Designing an antibody Fv against Eikenella dihydroneopterin aldolase

This site on dihydroneopterin aldolase from Eikenella posed a mixed chemical problem: a binder had to cover nonpolar patches on helices and loops while accommodating the charged side chains around them.

Target sequence: MDTVFLHGLKAQTLIGVFDWERRQPQTVLLDIDIRADLGAAEKSDNVADTISYAEAAELVTAALAGQQFFLLEALAGYVAQLLLKHFPSCESVRIKAVKPGILPGVASVGVVMERGRVEAT

Starting Fv: VH: EVQLVQSGAEVKKPGSSVKVSCKASGGKFSLQIISWVRQAPGQGLEWMGGIFPVGDDTNYAQKFQGRVTITADESTSTAYMELSSLRSEDTAVYYCARLKDLAAEKSIWGQGTLVTVSS VL: NFMLTQPHSVSESPGKTVTISCTRSSGRITYASVYWYQQRPGSAPTTVIYRNDKRPSGVPDRFSGSIDSSSNSASLTISGLKTEDEADYYCQSFDFYTGHIVFGGGTKLTVL

Modelled complex:
């Protein structure tokens, strides 16, 4: 199992439990690991056989600009489901979502969540 | 620059359905959240629902839940709104619009589609 | 969801100032940002205020927006009224929990 990753992706969204947080967009930092079998792309050297990190970045950025969240957990879960749905070859994703500078004496706070496919019944 | 162009006016009978189209140009359609908003004659704006075309991620106003279906066709860059079981009070101008985009200062609206429901 | 209540109509003379209120029925007005739209007859709405108090480029600075937490309301203020300001005005917010978009009932501004 191989990985395509985007680390340090900046995305604006509405995030937080306090009123001031929801009045304006905030930038969250995302590290995204997309687990997939890249063997076909390795053989073909064809972009059609891999997961486009450029497409993933555009998708996540656009989607978060249209969404709102109270919690980073909800944000990370949303991003995970979005990527699993958009990239059928993705077996699982790991999302680290960070809000910089939110607590005195703490450089950053965040969540790390890992999600795989759930078989529909 | 994103532009939204809607289908033409329609006259419908009570009990029937109407399906209004909204073709987007400019930008990447699959990354656009498209809302539907109606306005009855002399009345205010009423949000009906919206769609993020990736994966048919829809959200409907409670008032229209069960009567409205919003869909998107990425191959034609077109969103659709279908309203069923039409009544005379559904006579309105129906707009598609991009209302929620943190990167933009302004909303983008289609030209509107008049739907008249009469016997 | 909540409702946004606006006065049905307001009128004022050219050169004067008008304020249009937008009161949220449940939950706090500060839970989500407020937007203001101008709509002239036969036209789609256009944005005059976004995110409570910001003007898009091209909107005159005589348009301003504000939030009053104590009255649970937003306001659109238009100073130096011109006859071209005669239009319908709508506030808009959203239910942060559901993501539903909510419009106010609209206010007809007449410039006499």
């Amino acid at each position: 199992m191989d990985t395509v990753f985007l680390h340090g992706l900046k995305a604006q969204t509405l995030i937080g439990v306090f009123d001031w947080e929801r009045r304006q967009p905030q930038t969250v930092l995302l590290d995204i690991d997309i687990r997939a079998d890249l063997g076909a792309a390795e053989k073909s050297d064809n972009v059609a056989d891999t997961i486009s990190y450029a497409e993933a970045a555009e998708l996540v950025t656009a989607a978060l600009a249209g969404q709102q969240f109270f919690l980073l957990e909800a944000l990370a879960g949303y991003v995970a489901q979005l990527l699993l749905k958009h990239f059928p070859s993705c077996e699982s994703v790991r999302i680290k979502a960070v809000k910089p500078g939110i607590l005195p004496g703490v450089a950053s706070v965040g969540v790390v969540m890992e999600r795989g496919r759930v078989e529909a019944t | 620059e994103v532009q939204l162009v809607q289908s033409g006016a329609e006259v419908k009978k009570p009990g029937s359905s109407v399906k209004v189209s909204c073709k987007a140009s400019g930008g990447k359609f699959s990354l656009q959240i498209i809302s539907w908003v109606r306005q009855a004659p002399g009345q205010g704006l009423e949000w009906m629902g919206g769609i993020f075309p990736v994966g048919d991620d829809t959200n409907y106003a409670q008032k229209f839940q069960g009567r409205v279906t919003i869909t998107a066709d990425e191959s034609t860059s077109t969103a659709y709104m279908e309203l069923s079981s039409l009544r005379s009070e559904d006579t309105a101008v129906y707009y598609c619009a991009r209302l929620k985009d943190l990167a933009a200062e302004k909303s983008i609206w289609g030209q509107g589609t008049l739907v008249t429901v009469s016997s | 969801n909540f409702m946004l209540t606006q006065p049905h109509s307001v009128s004022e003379s050219p050169g004067k100032t008008v304020t249009i209120s937008c009161t949220r029925s449940s939950g706090r007005i500060t839970y989500a940002s407020v937007y203001w739209y101008q709509q002239r007859p036969g036209s789609a709405p256009t944005t005059v205020i976004y995110r409570n108090d910001k003007r898009p480029s091209g909107v005159p600075d005589r348009f301003s927006g504000s939030i009053d937490s104590s009255s649970n309301s937003a306001s659109l203020t238009i100073s130096g009224l011109k006859t071209e300001d005669e239009a319908d005005y709508y506030c808009q917010s959203f239910d942060f929990y559901t993501g539903h978009i909510v419009f106010g009932g609209g206010t007809k501004l007449t410039v006499l």

HC and LC mark the antibody's heavy and light chains, each numbered sequentially. Every structure and binding outcome here was computed, and nothing was measured.

At the start, the HC lay against the helix carrying target Glu58, Leu59 and Ala63, while the LC reached target Asp19, Arg22 and the loop from Gln68 to Phe70. Each step was made on the running best and compared with it.

1. LC Phe96Val was predicted to weaken binding greatly. In CDR-L3, the phenylalanine had rested against target Leu14, Arg22, Gln68, Phe69 and Phe70. Valine probably could not fill that space in this setting, although the variant gave no reliable model to check. The start remained the running best.

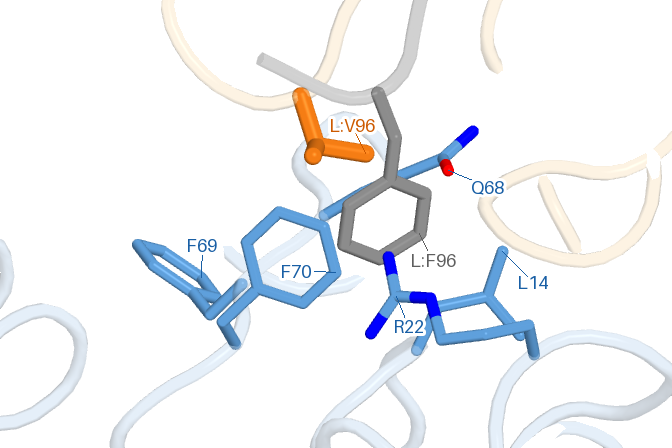
LC Phe96Val is shown with the old side chain in gray, the new one in orange, and target Leu14, Arg22, Gln68, Phe69 and Phe70 in blue. In every panel, a dashed line is a polar contact in that particular model; the discussion ignores those that don't recur across predictions.

2. HC Gly55Asp + LC Phe94Tyr gave a poorer predicted binder and was dropped. The glycine had made a backbone hydrogen bond to target Lys85, and the phenylalanine had contacted target Leu14 and Gln68. Both replacements added polar groups, which can be costly to bury, but the variant's placement was uncertain and neither could be singled out.

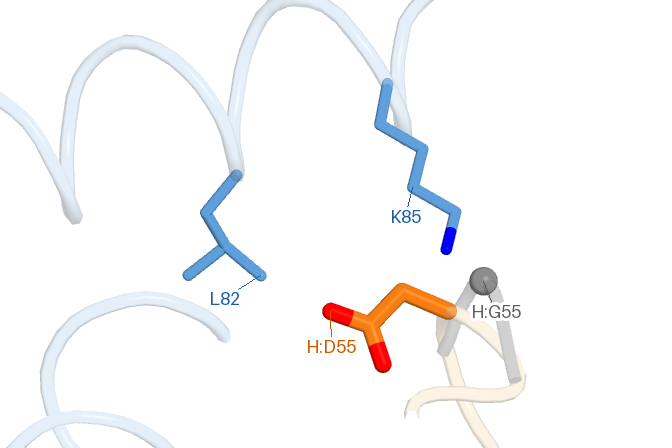
HC Gly55Asp is shown beside target Leu82 and Lys85.

3. With LC Tyr97Ile, predicted affinity decreased sharply, so tyrosine stayed. It had only grazed target Phe70, and the isoleucine variant had no dependable pose. So slight a contact did not explain so large a loss.

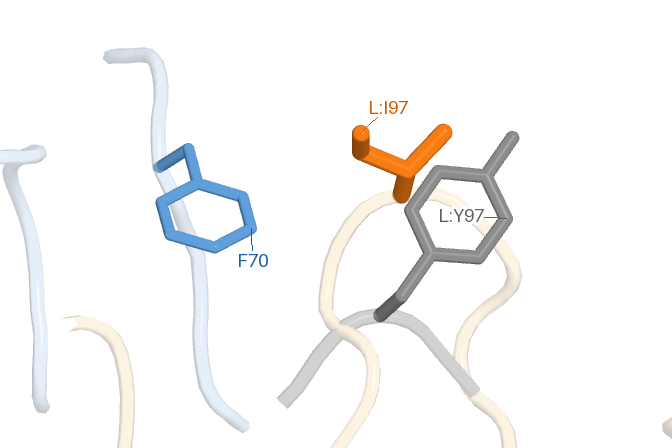
LC Tyr97Ile appears with target Phe70.

4. LC Tyr31Thr + LC Ser33Asp was computed to be highly unfavorable and was discarded. In CDR-L1, the tyrosine had formed a backbone hydrogen bond to target Arg22, and the serine had hydrogen-bonded to the backbone of target Arg23. The pair may have disturbed these bonds, but no trustworthy complex emerged, and the two effects could not be separated.

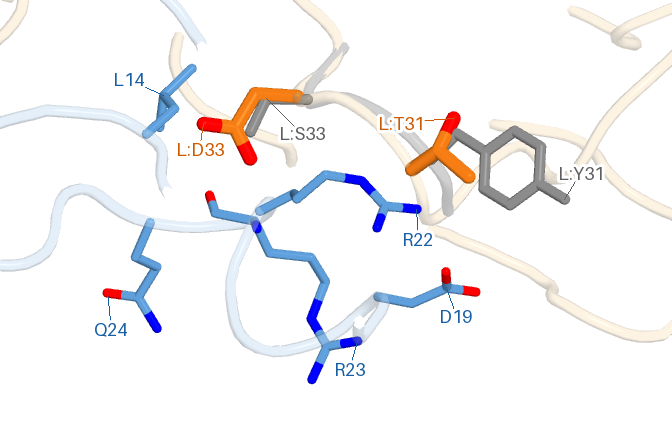
LC Tyr31Thr + LC Ser33Asp is laid onto the earlier design's pose, near target Asp19, Arg22 and Arg23.

5. HC Gly55Ile + LC Asn52Leu increased predicted affinity and became the running best. The isoleucine kept the backbone hydrogen bond to target Lys85 and added packing against Leu82 and Lys85. The leucine settled against target Arg23, which asparagine had hardly reached. Lysine and arginine have hydrocarbon stems beneath their charged tips, so added nonpolar contact plausibly helped, though the credit belonged to the pair. Elsewhere, hydrogen bonds from HC Lys100 to target Gln68 and from LC Ser33 to target Arg23 disappeared, as did a potentially repulsive approach of LC Arg28 to target Arg22.

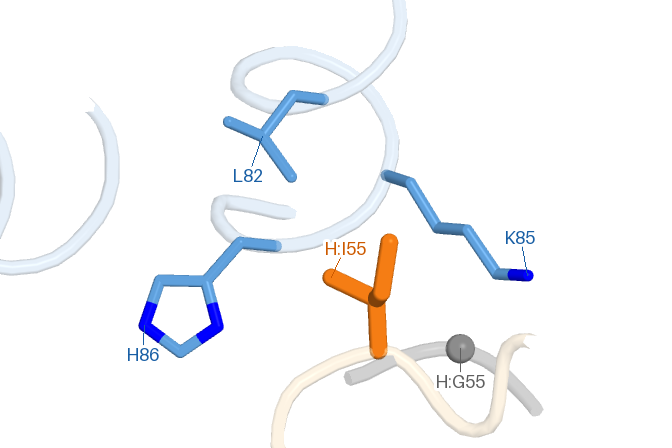
HC Gly55Ile is shown with target Leu82, Lys85 and His86.

6. The predicted effect of HC Leu31Trp was strongly negative, and leucine was retained. This CDR-H1 residue had lain across target Glu58, Leu59 and Ala62. The much larger indole may not have fitted against the helix, though no convincing pose was available to confirm a clash.

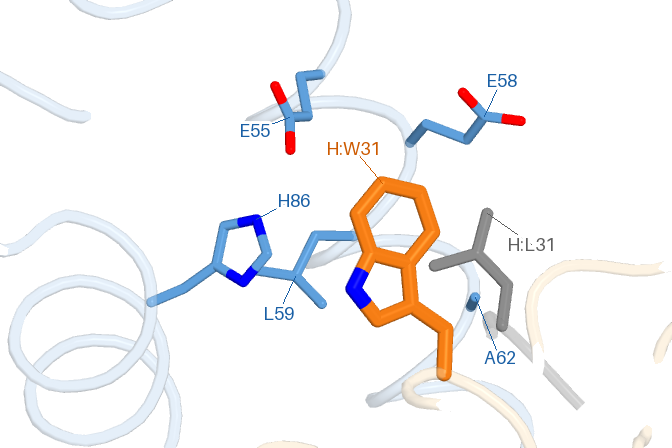
HC Leu31Trp is drawn near target Glu58, Leu59 and Ala62.

7. LC Phe94Gln left predicted affinity about the same and was not adopted. In the running best, the phenylalanine only brushed target Gln68, and glutamine similarly skimmed Gly66 and Gln68, so there was probably little to lose. Nearby contacts were traded: LC Tyr31 gained packing against target Asp19, Arg22 and Arg23 but lost its backbone hydrogen bond, while LC Thr30 lost its hold on target Asp19.

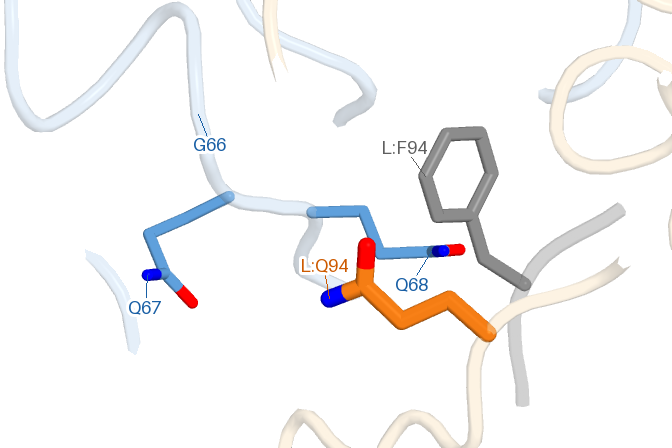
LC Phe94Gln appears beside target Gly66, Gln67 and Gln68.

8. LC Tyr31Asp was computed to be roughly neutral, leaving the running best unchanged. Aspartate preserved both the backbone hydrogen bond to target Arg22 and the contact with target Phe70. The aromatic ring therefore seemed dispensable in this background, as might be expected where the main chain supplies the bond.

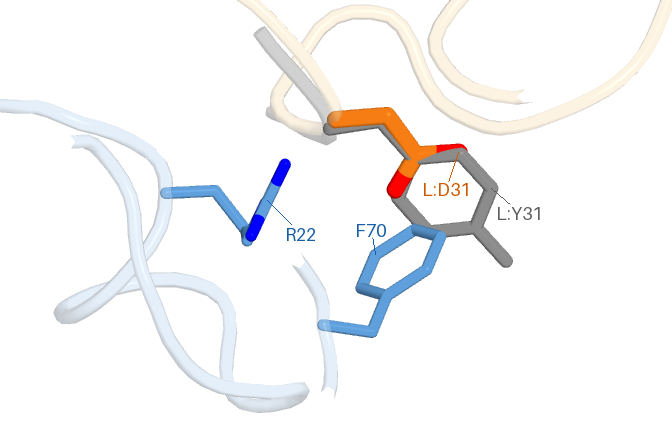
LC Tyr31Asp is shown with target Arg22 and Phe70.

9. LC Arg51Lys made a much poorer predicted binder and was set aside. The CDR-L2 arginine had leaned on target Pro25, whereas the lysine variant could not be placed with confidence. Since the charge was conserved, arginine's reach or its flat guanidinium group may have been what mattered.

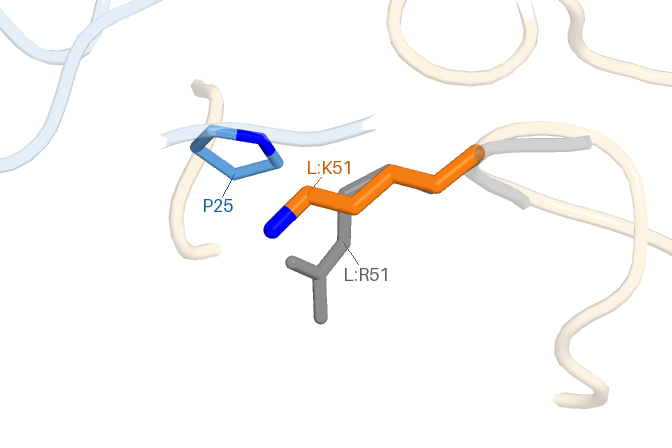
LC Arg51Lys is superimposed on the earlier design's pose beside target Pro25.

10. HC Ile55Trp + HC Asp56Trp was predicted to weaken binding severely and was rejected. It removed the isoleucine that fitted against target Leu82 and Lys85, along with an aspartate in marginal contact with Lys85. Adjacent tryptophans may have crowded CDR-H2, but the binding mode was unresolved and either replacement could have been responsible.

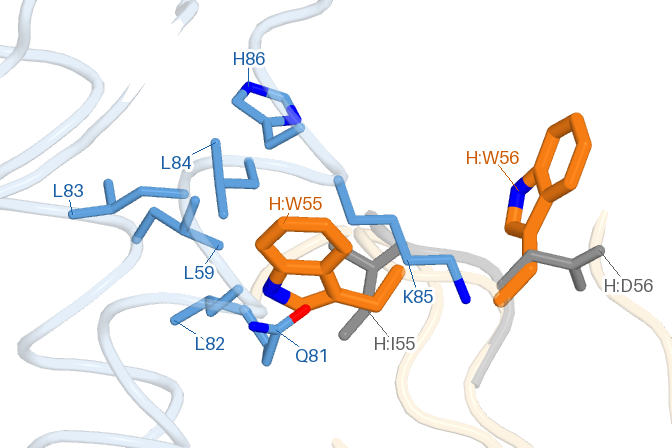
HC Ile55Trp + HC Asp56Trp is overlaid on the earlier design's pose, near target Leu59, Leu82, Lys85 and His86.

11. With HC Ala103Leu, predicted affinity increased greatly, and the variant became the running best. The CDR-H3 alanine had made no consistent contact, whereas leucine reached target Gln12, Pro25 and Ala65. This single replacement accounted for the gain, most likely by filling unused space between a strand, a loop and a helix with a nonpolar side chain.

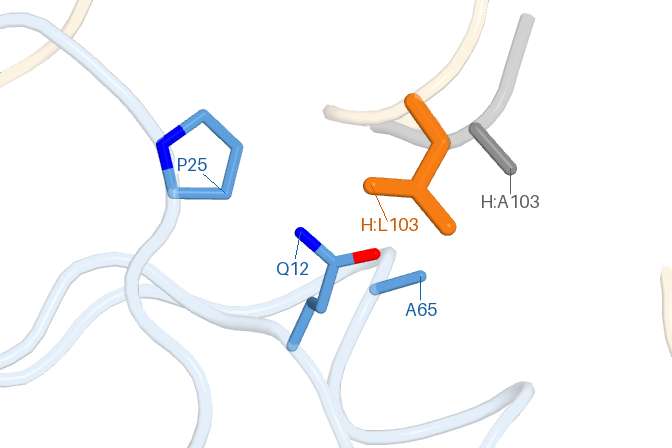
HC Ala103Leu is drawn with target Gln12, Pro25 and Ala65.

12. LC Phe96Val, the replacement from step 1, was now predicted to strengthen binding and was carried forward. By this stage the phenylalanine packed only against target Gln68 and Phe70, and valine contacted both as well as Phe69. HC Lys100 gained packing against target Gly66 and LC Tyr97 against target Phe70, while HC Leu102 lost contact with target Leu14. The intervening replacements had perhaps shifted the interface enough for a smaller side chain to sit better, so the earlier result did not transfer.

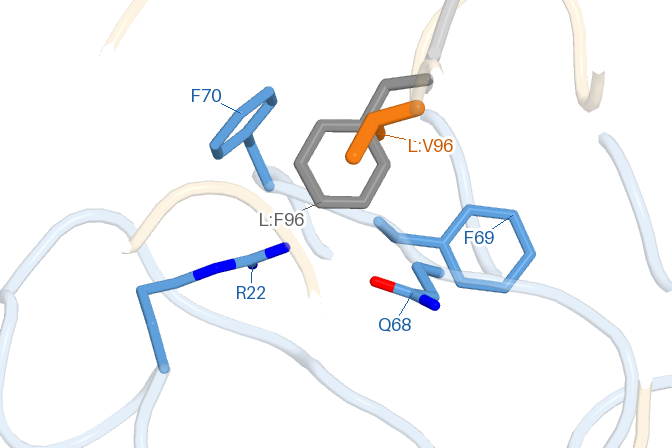
LC Phe96Val is shown beside target Arg22, Gln68, Phe69 and Phe70.

13. HC Phe52Asn had a large negative predicted effect, so phenylalanine stayed. Its ring had covered target Leu59 and Ala63, a nonpolar patch on the helix. A small polar amide would probably cover that patch poorly, although the variant yielded no reliable geometry.

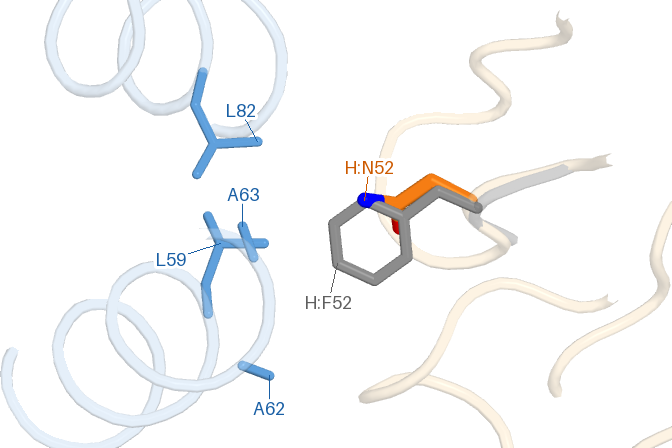
HC Phe52Asn appears with target Leu59, Ala62, Ala63 and Leu82.

14. HC Lys100Tyr was computed to be unfavorable and was not kept. Lysine had rested on target Gly66. Tyrosine retained that contact, extended to target Gln67 and Gln68, and hydrogen-bonded to Gln68, but HC Leu102 lost its own packing there. Competition between these neighbors, or loss of the positive charge, may have outweighed the added contacts.

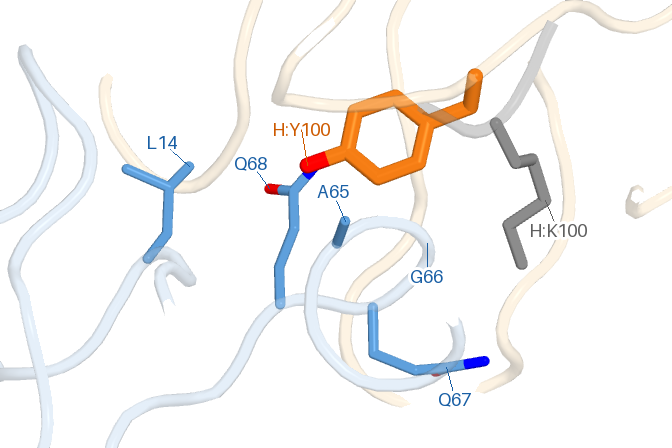
HC Lys100Tyr is drawn near target Gly66, Gln67 and Gln68.

15. HC Phe52Trp + LC Arg28His decreased predicted affinity, and the running best stood. Tryptophan still covered target Leu59 and Ala63 and also reached Leu82, but histidine made only glancing contact with target Asp19, where arginine had formed a salt bridge. Packing shifted elsewhere too: HC Ile33 and HC Lys100 left target Gly66, HC Leu102 exchanged target Gln68 for Leu14 and Pro25, and LC Thr30 gained target Arg22. The lost salt bridge was a plausible cause, but so was the bulkier ring.

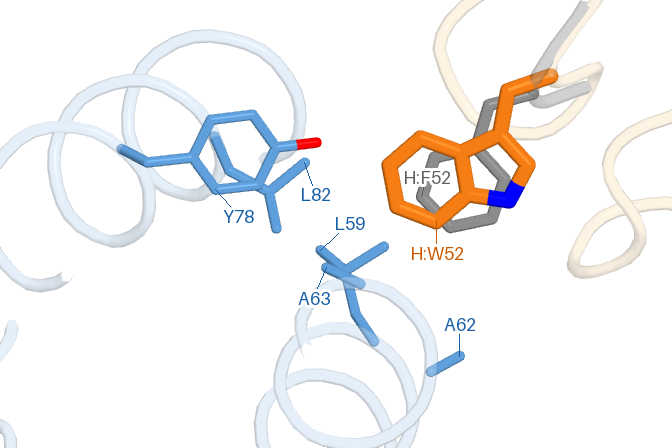
HC Phe52Trp is shown with target Leu59, Ala63 and Leu82.

The overall best design came from step 12 and carried HC Gly55Ile + HC Ala103Leu + LC Asn52Leu + LC Phe96Val. It was a far better predicted binder than the start, with a confidently modelled interface.

Final Fv: VH: EVQLVQSGAEVKKPGSSVKVSCKASGGKFSLQIISWVRQAPGQGLEWMGGIFPVIDDTNYAQKFQGRVTITADESTSTAYMELSSLRSEDTAVYYCARLKDLLAEKSIWGQGTLVTVSS VL: NFMLTQPHSVSESPGKTVTISCTRSSGRITYASVYWYQQRPGSAPTTVIYRLDKRPSGVPDRFSGSIDSSSNSASLTISGLKTEDEADYYCQSFDVYTGHIVFGGGTKLTVL

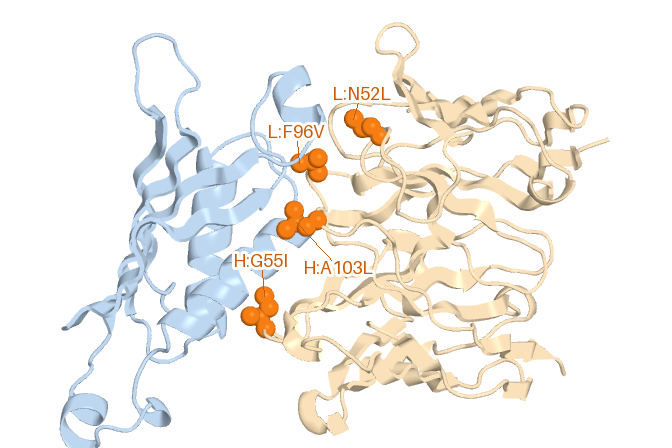
The whole final complex is shown with the target in pale blue, the binder in pale orange, and side chains that differ from the start as orange spheres.

Overall, the predictions favored nonpolar side chains sized to their sites. The clearest case was leucine at HC 103, against target Gln12, Pro25 and Ala65, next to HC Leu102 and its backbone hydrogen bond to Ala65. HC Leu31 and HC Phe52 suited the helix around target Leu59, while HC Ile55 and LC Leu52 were favored together, beside target Lys85 and Arg23 respectively. The target loop from Gln68 to Phe70 took LC Tyr97 and a hydrophobic residue at LC 96, with valine preferred only in the later background. Around this packing, the best model kept salt bridges from HC Lys28 to target Glu58 and from LC Arg28 to target Asp19, along with LC Arg51 against target Pro25.

LC 31 and LC 94 each tolerated a polar replacement when changed alone. The predictions argued against tryptophan at HC 31, paired tryptophans at HC 55 and 56, asparagine at HC 52, tyrosine at HC 100, lysine at LC 51 and isoleucine at LC 97.